# Swapping side chains on a minibinder for the copper chaperone CopZ

The binder covers a patch of the copper chaperone CopZ with two adjoining parts. One is a loop and the start of a helix, carrying two cysteines and a histidine. The other is an acidic helix end that runs into a loop bearing a tyrosine.

Target sequence: MGQEIINVEGMSCDHCKNAVESALAKLNGVSAAEVDLEKGQVRVDYNEEKVQLSDMKDAIEDQGYDVK

Starting minibinder, 85 residues: SRLRRVLRPLFRRAREYTARIYRRYSDRMTRKLLIVFREYLLREAERRARRAGFSEAEVEEAMGLVHAVIQETIARNRERRRRLR

Predicted starting complex, target first:
């Protein structure tokens, strides 16, 4: 099991937080996703055997946000 | 509902401008423009709902409705771009 903090630009409100958390939660292998709007960060707990960091970054970018 | 009626022009803008951005720009530029455009529309939803006299809970709902339309439009245009590759 892995944990990663991903820096994300463009999350400005709770609706943005919910969209990012929901998109990550839909990935097979992600067990938790929690956005910190003030820091512009997403903490993701995931199964390294089922999902890659790049897949999680792609999911965030697909929602219209920018991963740093 | 009366809230949705107030927001209808923003729903249309969300759909039209998002599609325009996807049609015109690269993936990276699309993301940067969507960040700015989304923030603008959410602030506009807030302003219009407050001007119409809606409660703070309804103002939050207004922002959520506009955000949902934006995200639905993003998903549709992302899928279209993927198929054309």
């Amino acid at each position: 099991m892995g944990q990663e903090i991903i820096n994300v630009e463009g999350m400005s409100c709770d609706h943005c937080k919910n969209a990012v958390e929901s998109a990550l939660a839909k990935l097979n292998g992600v067990s938790a996703a929690e956005v910190d709007l003030e820091k512009g960060q997403v903490r993701v707990d995931y199964n390294e055997e089922k999902v890659q960091l790049s897949d999680m970054k792609d999911a965030i970018e697909d929602q219209g946000y920018d991963v740093k | 509902s009366r809230l949705r009626r107030v927001l209808r022009p923003l729903f249309r803008r969300a759909r039209e401008y998002t599609a325009r951005i996807y049609r015109r720009y690269s993936d990276r530029m699309t993301r940067k423009l969507l960040i700015v455009f989304r923030e603008y529309l959410l602030r506009e939803a807030e302003r219009r709902a407050r001007r119409a006299g809606f409660s703070e809970a309804e103002v939050e709902e207004a922002m959520g409705l506009v955000h949902a339309v934006i995200q639905e439009t993003i998903a549709r245009n992302r899928e279209r771009r993927r198929r054309l590759r």

Nothing here comes from a binding experiment; every structure and outcome is a prediction.

On the binder's second helix, R31 and K32 form salt bridges with CopZ, while I35 and R38 rest against target Y65. The third helix runs from target H15 and C16 to target Q63 and D62. Each new design is built on the best so far, called the working design, and compared with it.

## R38H

With binder R38 swapped for histidine, the design scores below the start and is set aside. The arginine hydrogen-bonds to the backbone of target G64 and lies against target Y65. Histidine may be too short to do the same, though the variant cannot be placed reliably on CopZ.

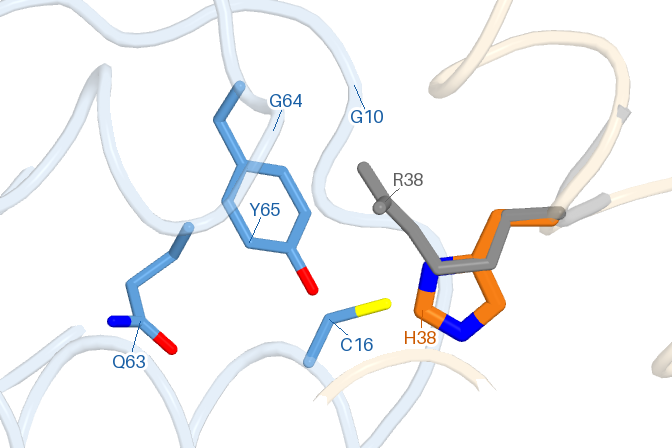
R38H laid onto the earlier pose, with the old side chain gray, the new one orange, and target G10, C16, Q63, G64 and Y65 blue. Throughout, dashed lines are the polar contacts of just the one model drawn; a bond that most other predictions lack is treated as absent in the text.

## R31E

Predicted affinity decreases when binder R31 becomes glutamate. The arginine forms salt bridges with target E61 and D66. The new pose is uncertain, but a negative charge between those two acids would probably be repelled. R31 stays.

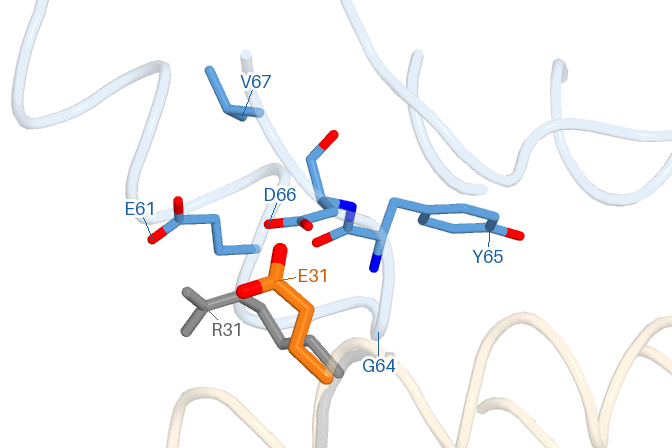
R31E laid onto the earlier pose, with target E61, G64, Y65, D66 and V67.

## H67N

The H67N design underperforms in silico and is dropped. From the third helix, binder H67 nestles against target H15 and C16 and hydrogen-bonds to target Y65. Asparagine can also form hydrogen bonds but lacks the ring, so lost packing is a plausible cause, with no dependable pose to confirm it.

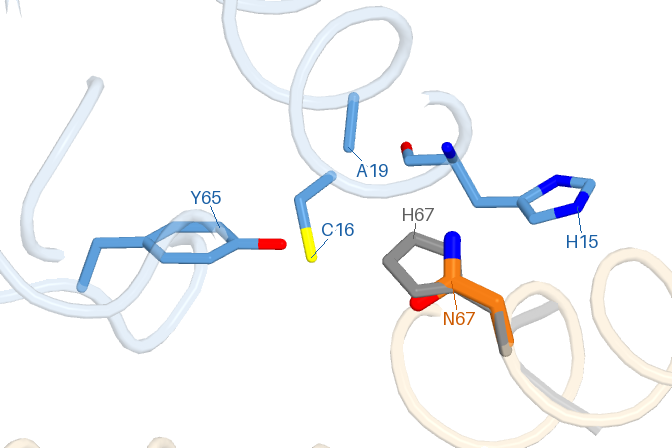
H67N laid onto the earlier pose, with target H15, C16, A19 and Y65.

## I35Y and I74V

Together, I35Y and I74V score below the working design, which is still the start. Binder I35 sits against target E9, G10, Y65 and D66, and binder I74 against target Q63. Tyrosine may crowd the first site, or valine underfill the second; the pose is unresolved, and neither swap can be singled out.

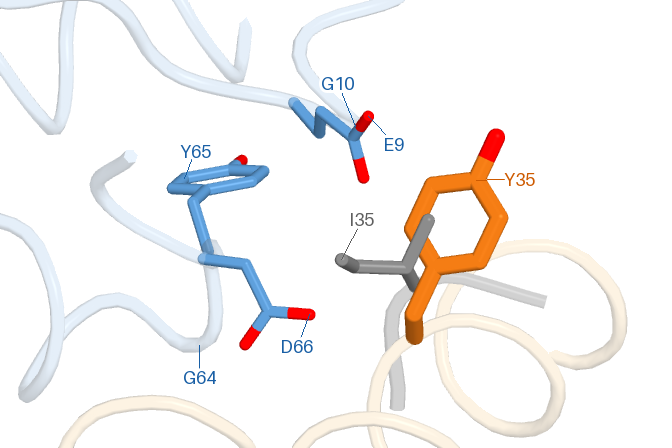
I35Y with target E9, G10, G64, Y65 and D66.

## M63K

Swapping binder M63 for lysine increases predicted affinity, and this becomes the working design. Both side chains, on the third helix, only graze target H15, so the contacts do not explain the gain. Extra positive charge may suit an acidic target.

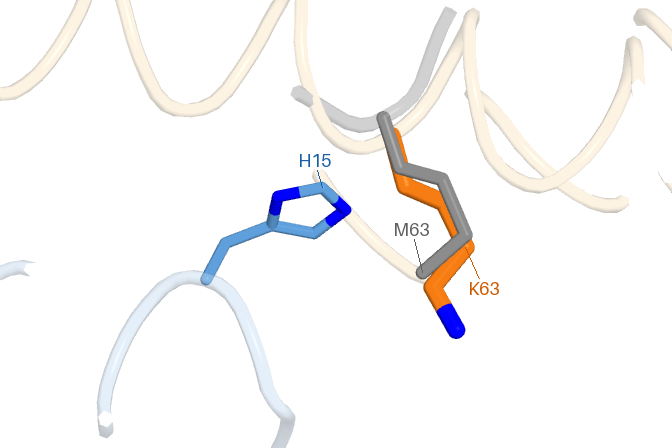
M63K beside target H15.

## R31F and I35T

The design carrying R31F and I35T scores far below the working design and has no trustworthy pose. Phenylalanine cannot replace the salt bridges to target E61 and D66, and threonine brings a polar hydroxyl to a packing position. Either or both could be responsible, and neither is kept.

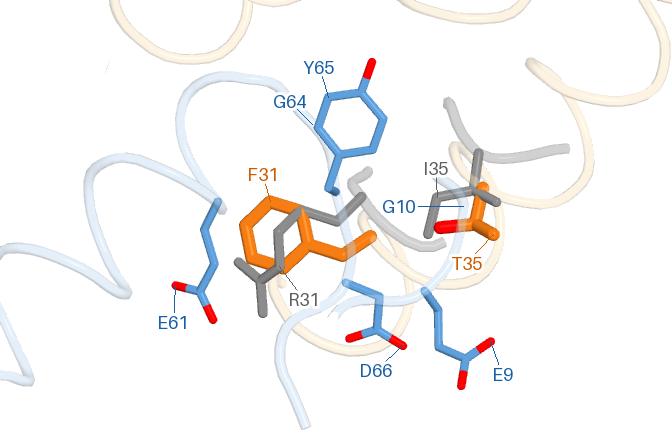
R31F and I35T with target E9, G10, E61, G64, Y65 and D66.

## H67T

H67T is far inferior by the score, so the histidine stays. Where this variant sits is unclear, but short, branched threonine seems unlikely to span target H15, C16 and Y65. As with asparagine, polarity alone appears to be a poor substitute for the ring.

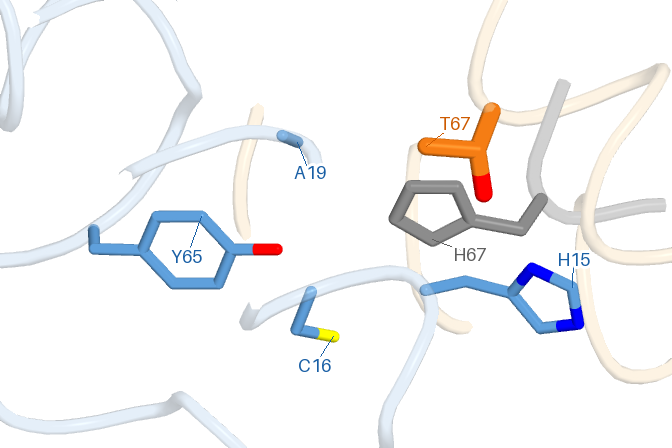
H67T with target H15, C16, A19 and Y65.

## R31M

With methionine in place of binder R31, predicted affinity decreases sharply, and the swap is dropped. Methionine is long and flexible like arginine but has no charge to pair with target E61 and D66. Although no firm pose emerges, this suggests that packing cannot make up for the salt bridges.

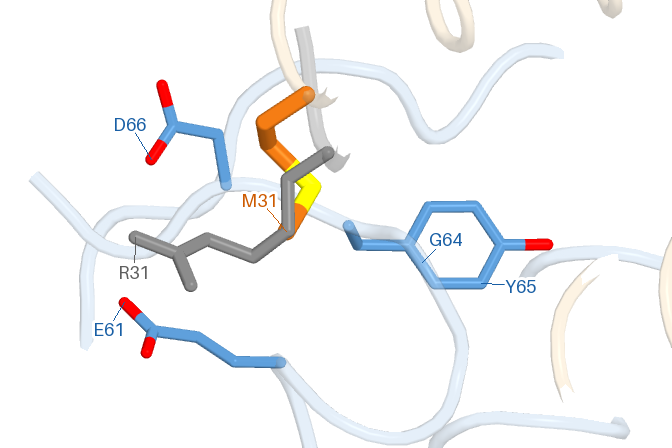
R31M with target E61, G64, Y65 and D66.

## R82E

R82E scores about level with the working design and is not adopted. Near the end of the third helix, the arginine only brushes target D62, and the glutamate puts a like charge close to that acid. Repulsion seems to cost little at this edge, perhaps because water screens it.

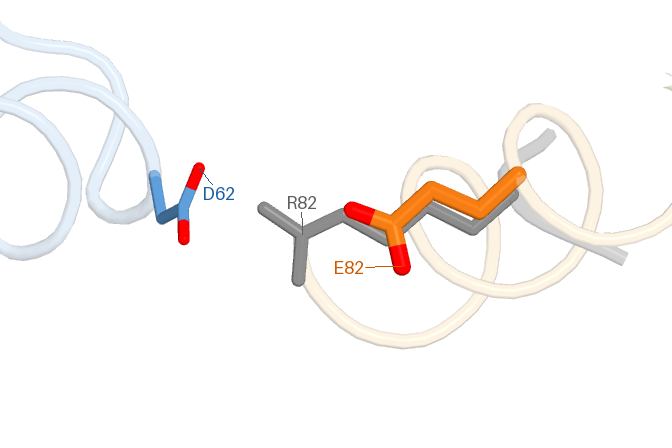
R82E beside target D62.

## I35V

The I35V design outperforms the working design in silico and replaces it. Valine, one carbon smaller, still rests on target E9 and G10 but gives up target Y65 and D66. Meanwhile, binder R38 gains a hydrogen bond to the backbone of target Q63. The smaller side chain may let the helix settle differently, which is a reason to inspect a swap's neighbors too.

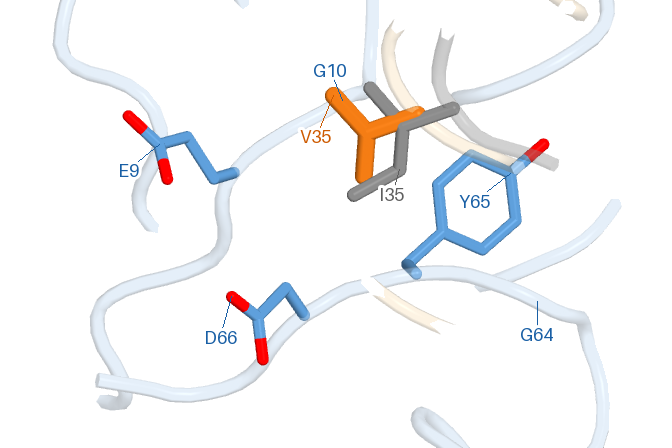
I35V with target E9, G10, G64, Y65 and D66.

## E39K and K63R

Combining E39K with K63R gives a design that is inferior by the score, and both are discarded. Binder E39, on the second helix, skims target S12, whereas lysine finds no lasting partner. Binder K63 now lightly touches target C13 and H15, and arginine touches only H15. These faint contacts explain little, but added positive charge evidently does not guarantee a gain.

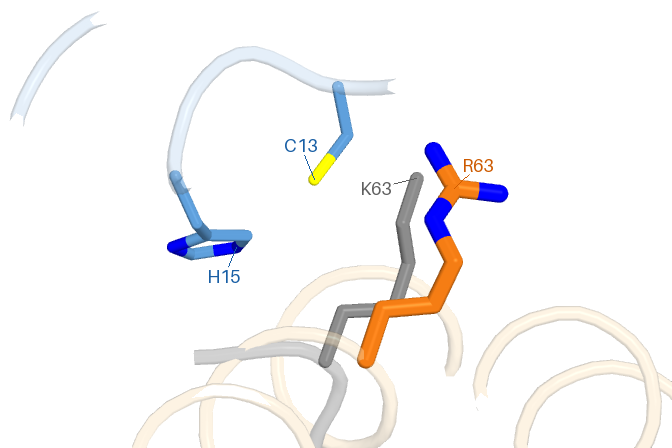
K63R with target C13 and H15.

## R38E

R38E underperforms by a wide margin in silico, so the arginine remains. In the working design it hydrogen-bonds to the backbone of target Q63 and G64 and leans on target Y65. The variant's placement is uncertain, but a glutamate side chain cannot donate hydrogen bonds to backbone carbonyls, and its charge probably suits this acidic region poorly.

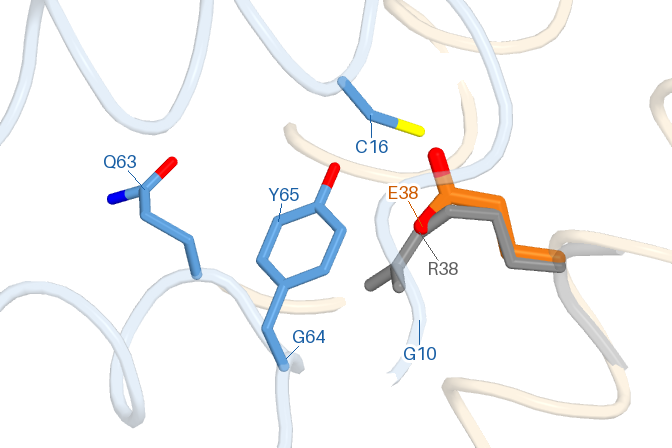
R38E laid onto the earlier pose, with target G10, C16, Q63, G64 and Y65.

## I21L and E39A

Predicted affinity increases with I21L and E39A, and both enter the working design. Binder position 21, on the first helix, has no stable contact with CopZ before or after, and A39 loses the glutamate's light touch on target S12. The contacts offer no explanation. Leucine and alanine both favor helices and might steady the binder, but their effects cannot be separated.

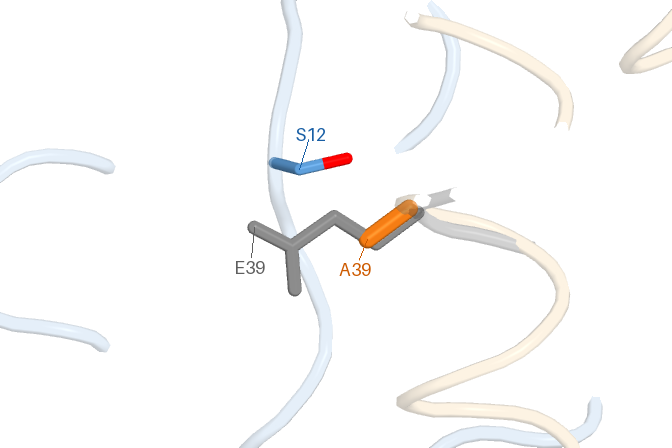
E39A beside target S12.

## V35K and E60H

The pairing of V35K and E60H scores far below the working design and is dropped. Beforehand, binder V35 lies against target G10, while binder E60 hydrogen-bonds to target H15 through both backbone and side chain. Lysine may fit badly against the loop, or histidine may lose the side-chain bond; no reliable pose distinguishes these possibilities.

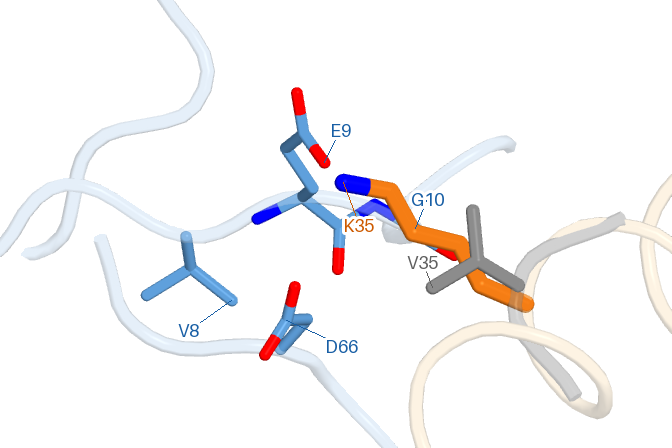
V35K laid onto the earlier pose, with target V8, E9, G10 and D66.

## E60A and I74F

When E60A accompanies I74F, predicted affinity decreases steeply, and neither is kept. Alanine cannot make the side-chain hydrogen bond to target H15, and phenylalanine adds bulk where isoleucine meets target Q63. The complex is poorly defined, and the loss could come from either swap.

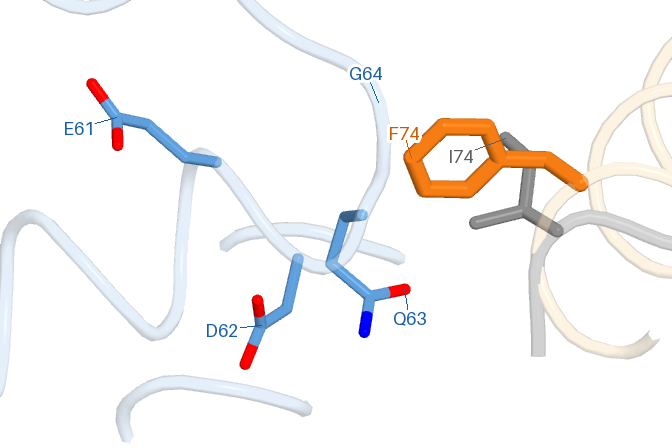
I74F with target E61, D62, Q63 and G64.

## H67Q and I74M

H67Q with I74M is far inferior by the score, leaving the working design unchanged. Glutamine removes the ring that meets target H15, C16 and Y65, and methionine offers target Q63 a more flexible partner. The new contacts are unknown. The result fits the earlier swaps at binder H67, though I74M may contribute.

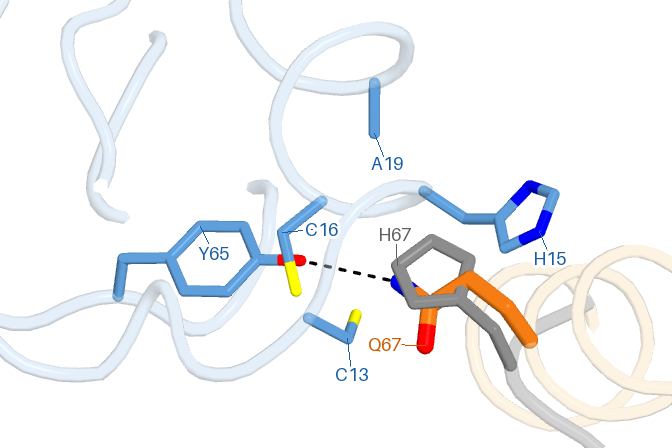
H67Q with target C13, H15, C16, A19 and Y65.

## L34K and R78K

The design with L34K and R78K heavily underperforms in silico and is set aside. Binder L34 just reaches target G64, and binder R78 lies against target D62 in a salt bridge. K34 might bury a charge, while K78 keeps its charge but loses arginine's broad, flat tip. With two swaps and a doubtful pose, the cause stays open.

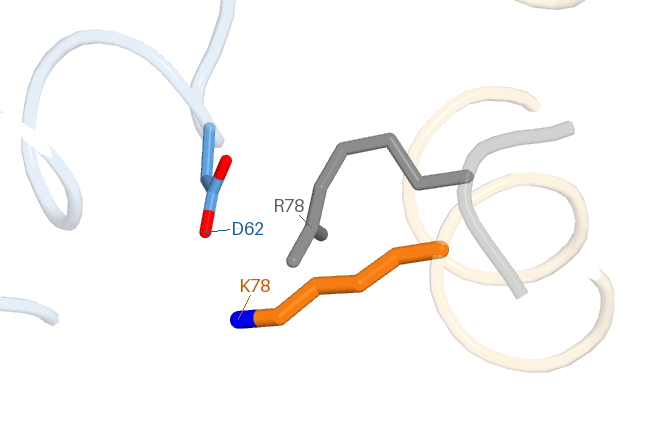
R78K beside target D62.

## N77G

N77G scores above the working design and is carried forward. Neither residue at this third-helix position makes a lasting contact with CopZ. Glycine usually destabilizes helices, so neither the contacts nor that rule of thumb accounts for the gain.

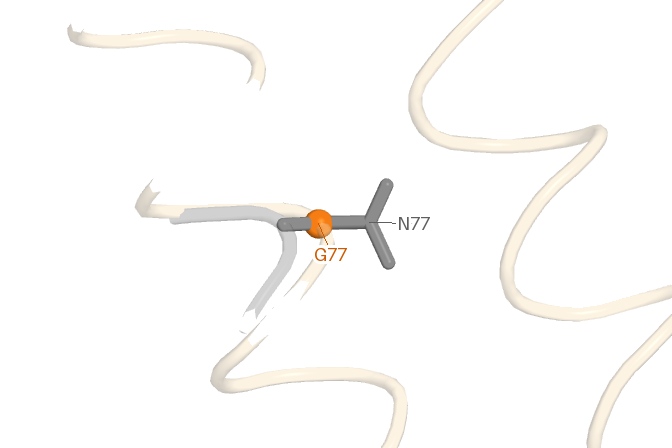
N77G, with no target residue close enough to be drawn.

## The design with I21L, I35V, E39A, M63K and N77G

The best design overall carries these five swaps. It scores far above the start, and its interface is predicted with confidence.

Final sequence: SRLRRVLRPLFRRAREYTARLYRRYSDRMTRKLLVVFRAYLLREAERRARRAGFSEAEVEEAKGLVHAVIQETIARGRERRRRLR

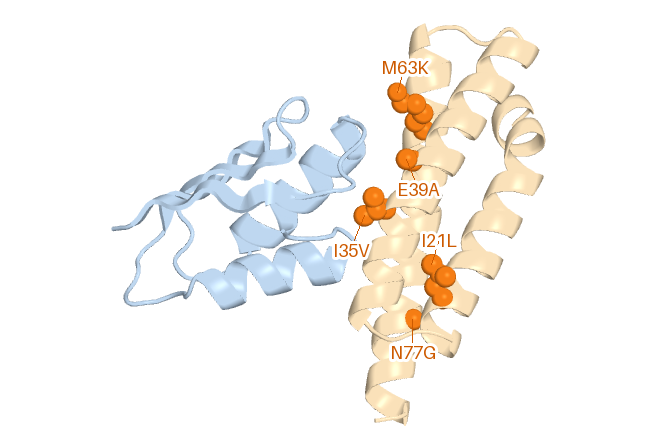
The whole final complex, with CopZ pale blue, the binder pale orange, and side chains that differ from the start as orange spheres.

## What CopZ wants from a binder

The predictions favor positive side chains facing CopZ's acids: binder R31 at target E61 and D66, binder K32 at target D66, and binder R78 at target D62. They also favor arginine at binder position 38, reaching the backbone of target Q63 and G64, and histidine at binder position 67, fitted against target H15, C16 and Y65. Against target E9 and G10, a compact valine is preferred to isoleucine at binder position 35. Single swaps support the choices at positions 31, 35, 38 and 67.

The rest of the modelled interface is not tested in isolation. Binder E60 and G64 hydrogen-bond to target H15, despite E60 lying near the like charge of target D14. Binder Q71 hydrogen-bonds to target Q63, while the binder's hydrophobic I74 and L34 cover target Q63 and G64, respectively.

The predictions disfavor removing or reversing the charge at binder positions 31 and 38, and trading the ring at 67 for a small polar group. Paired swaps suggest, less firmly, avoiding bulky or polar residues at 35 and replacements for I74. Positions with little or no target contact remain worth varying, since several predicted gains arise there.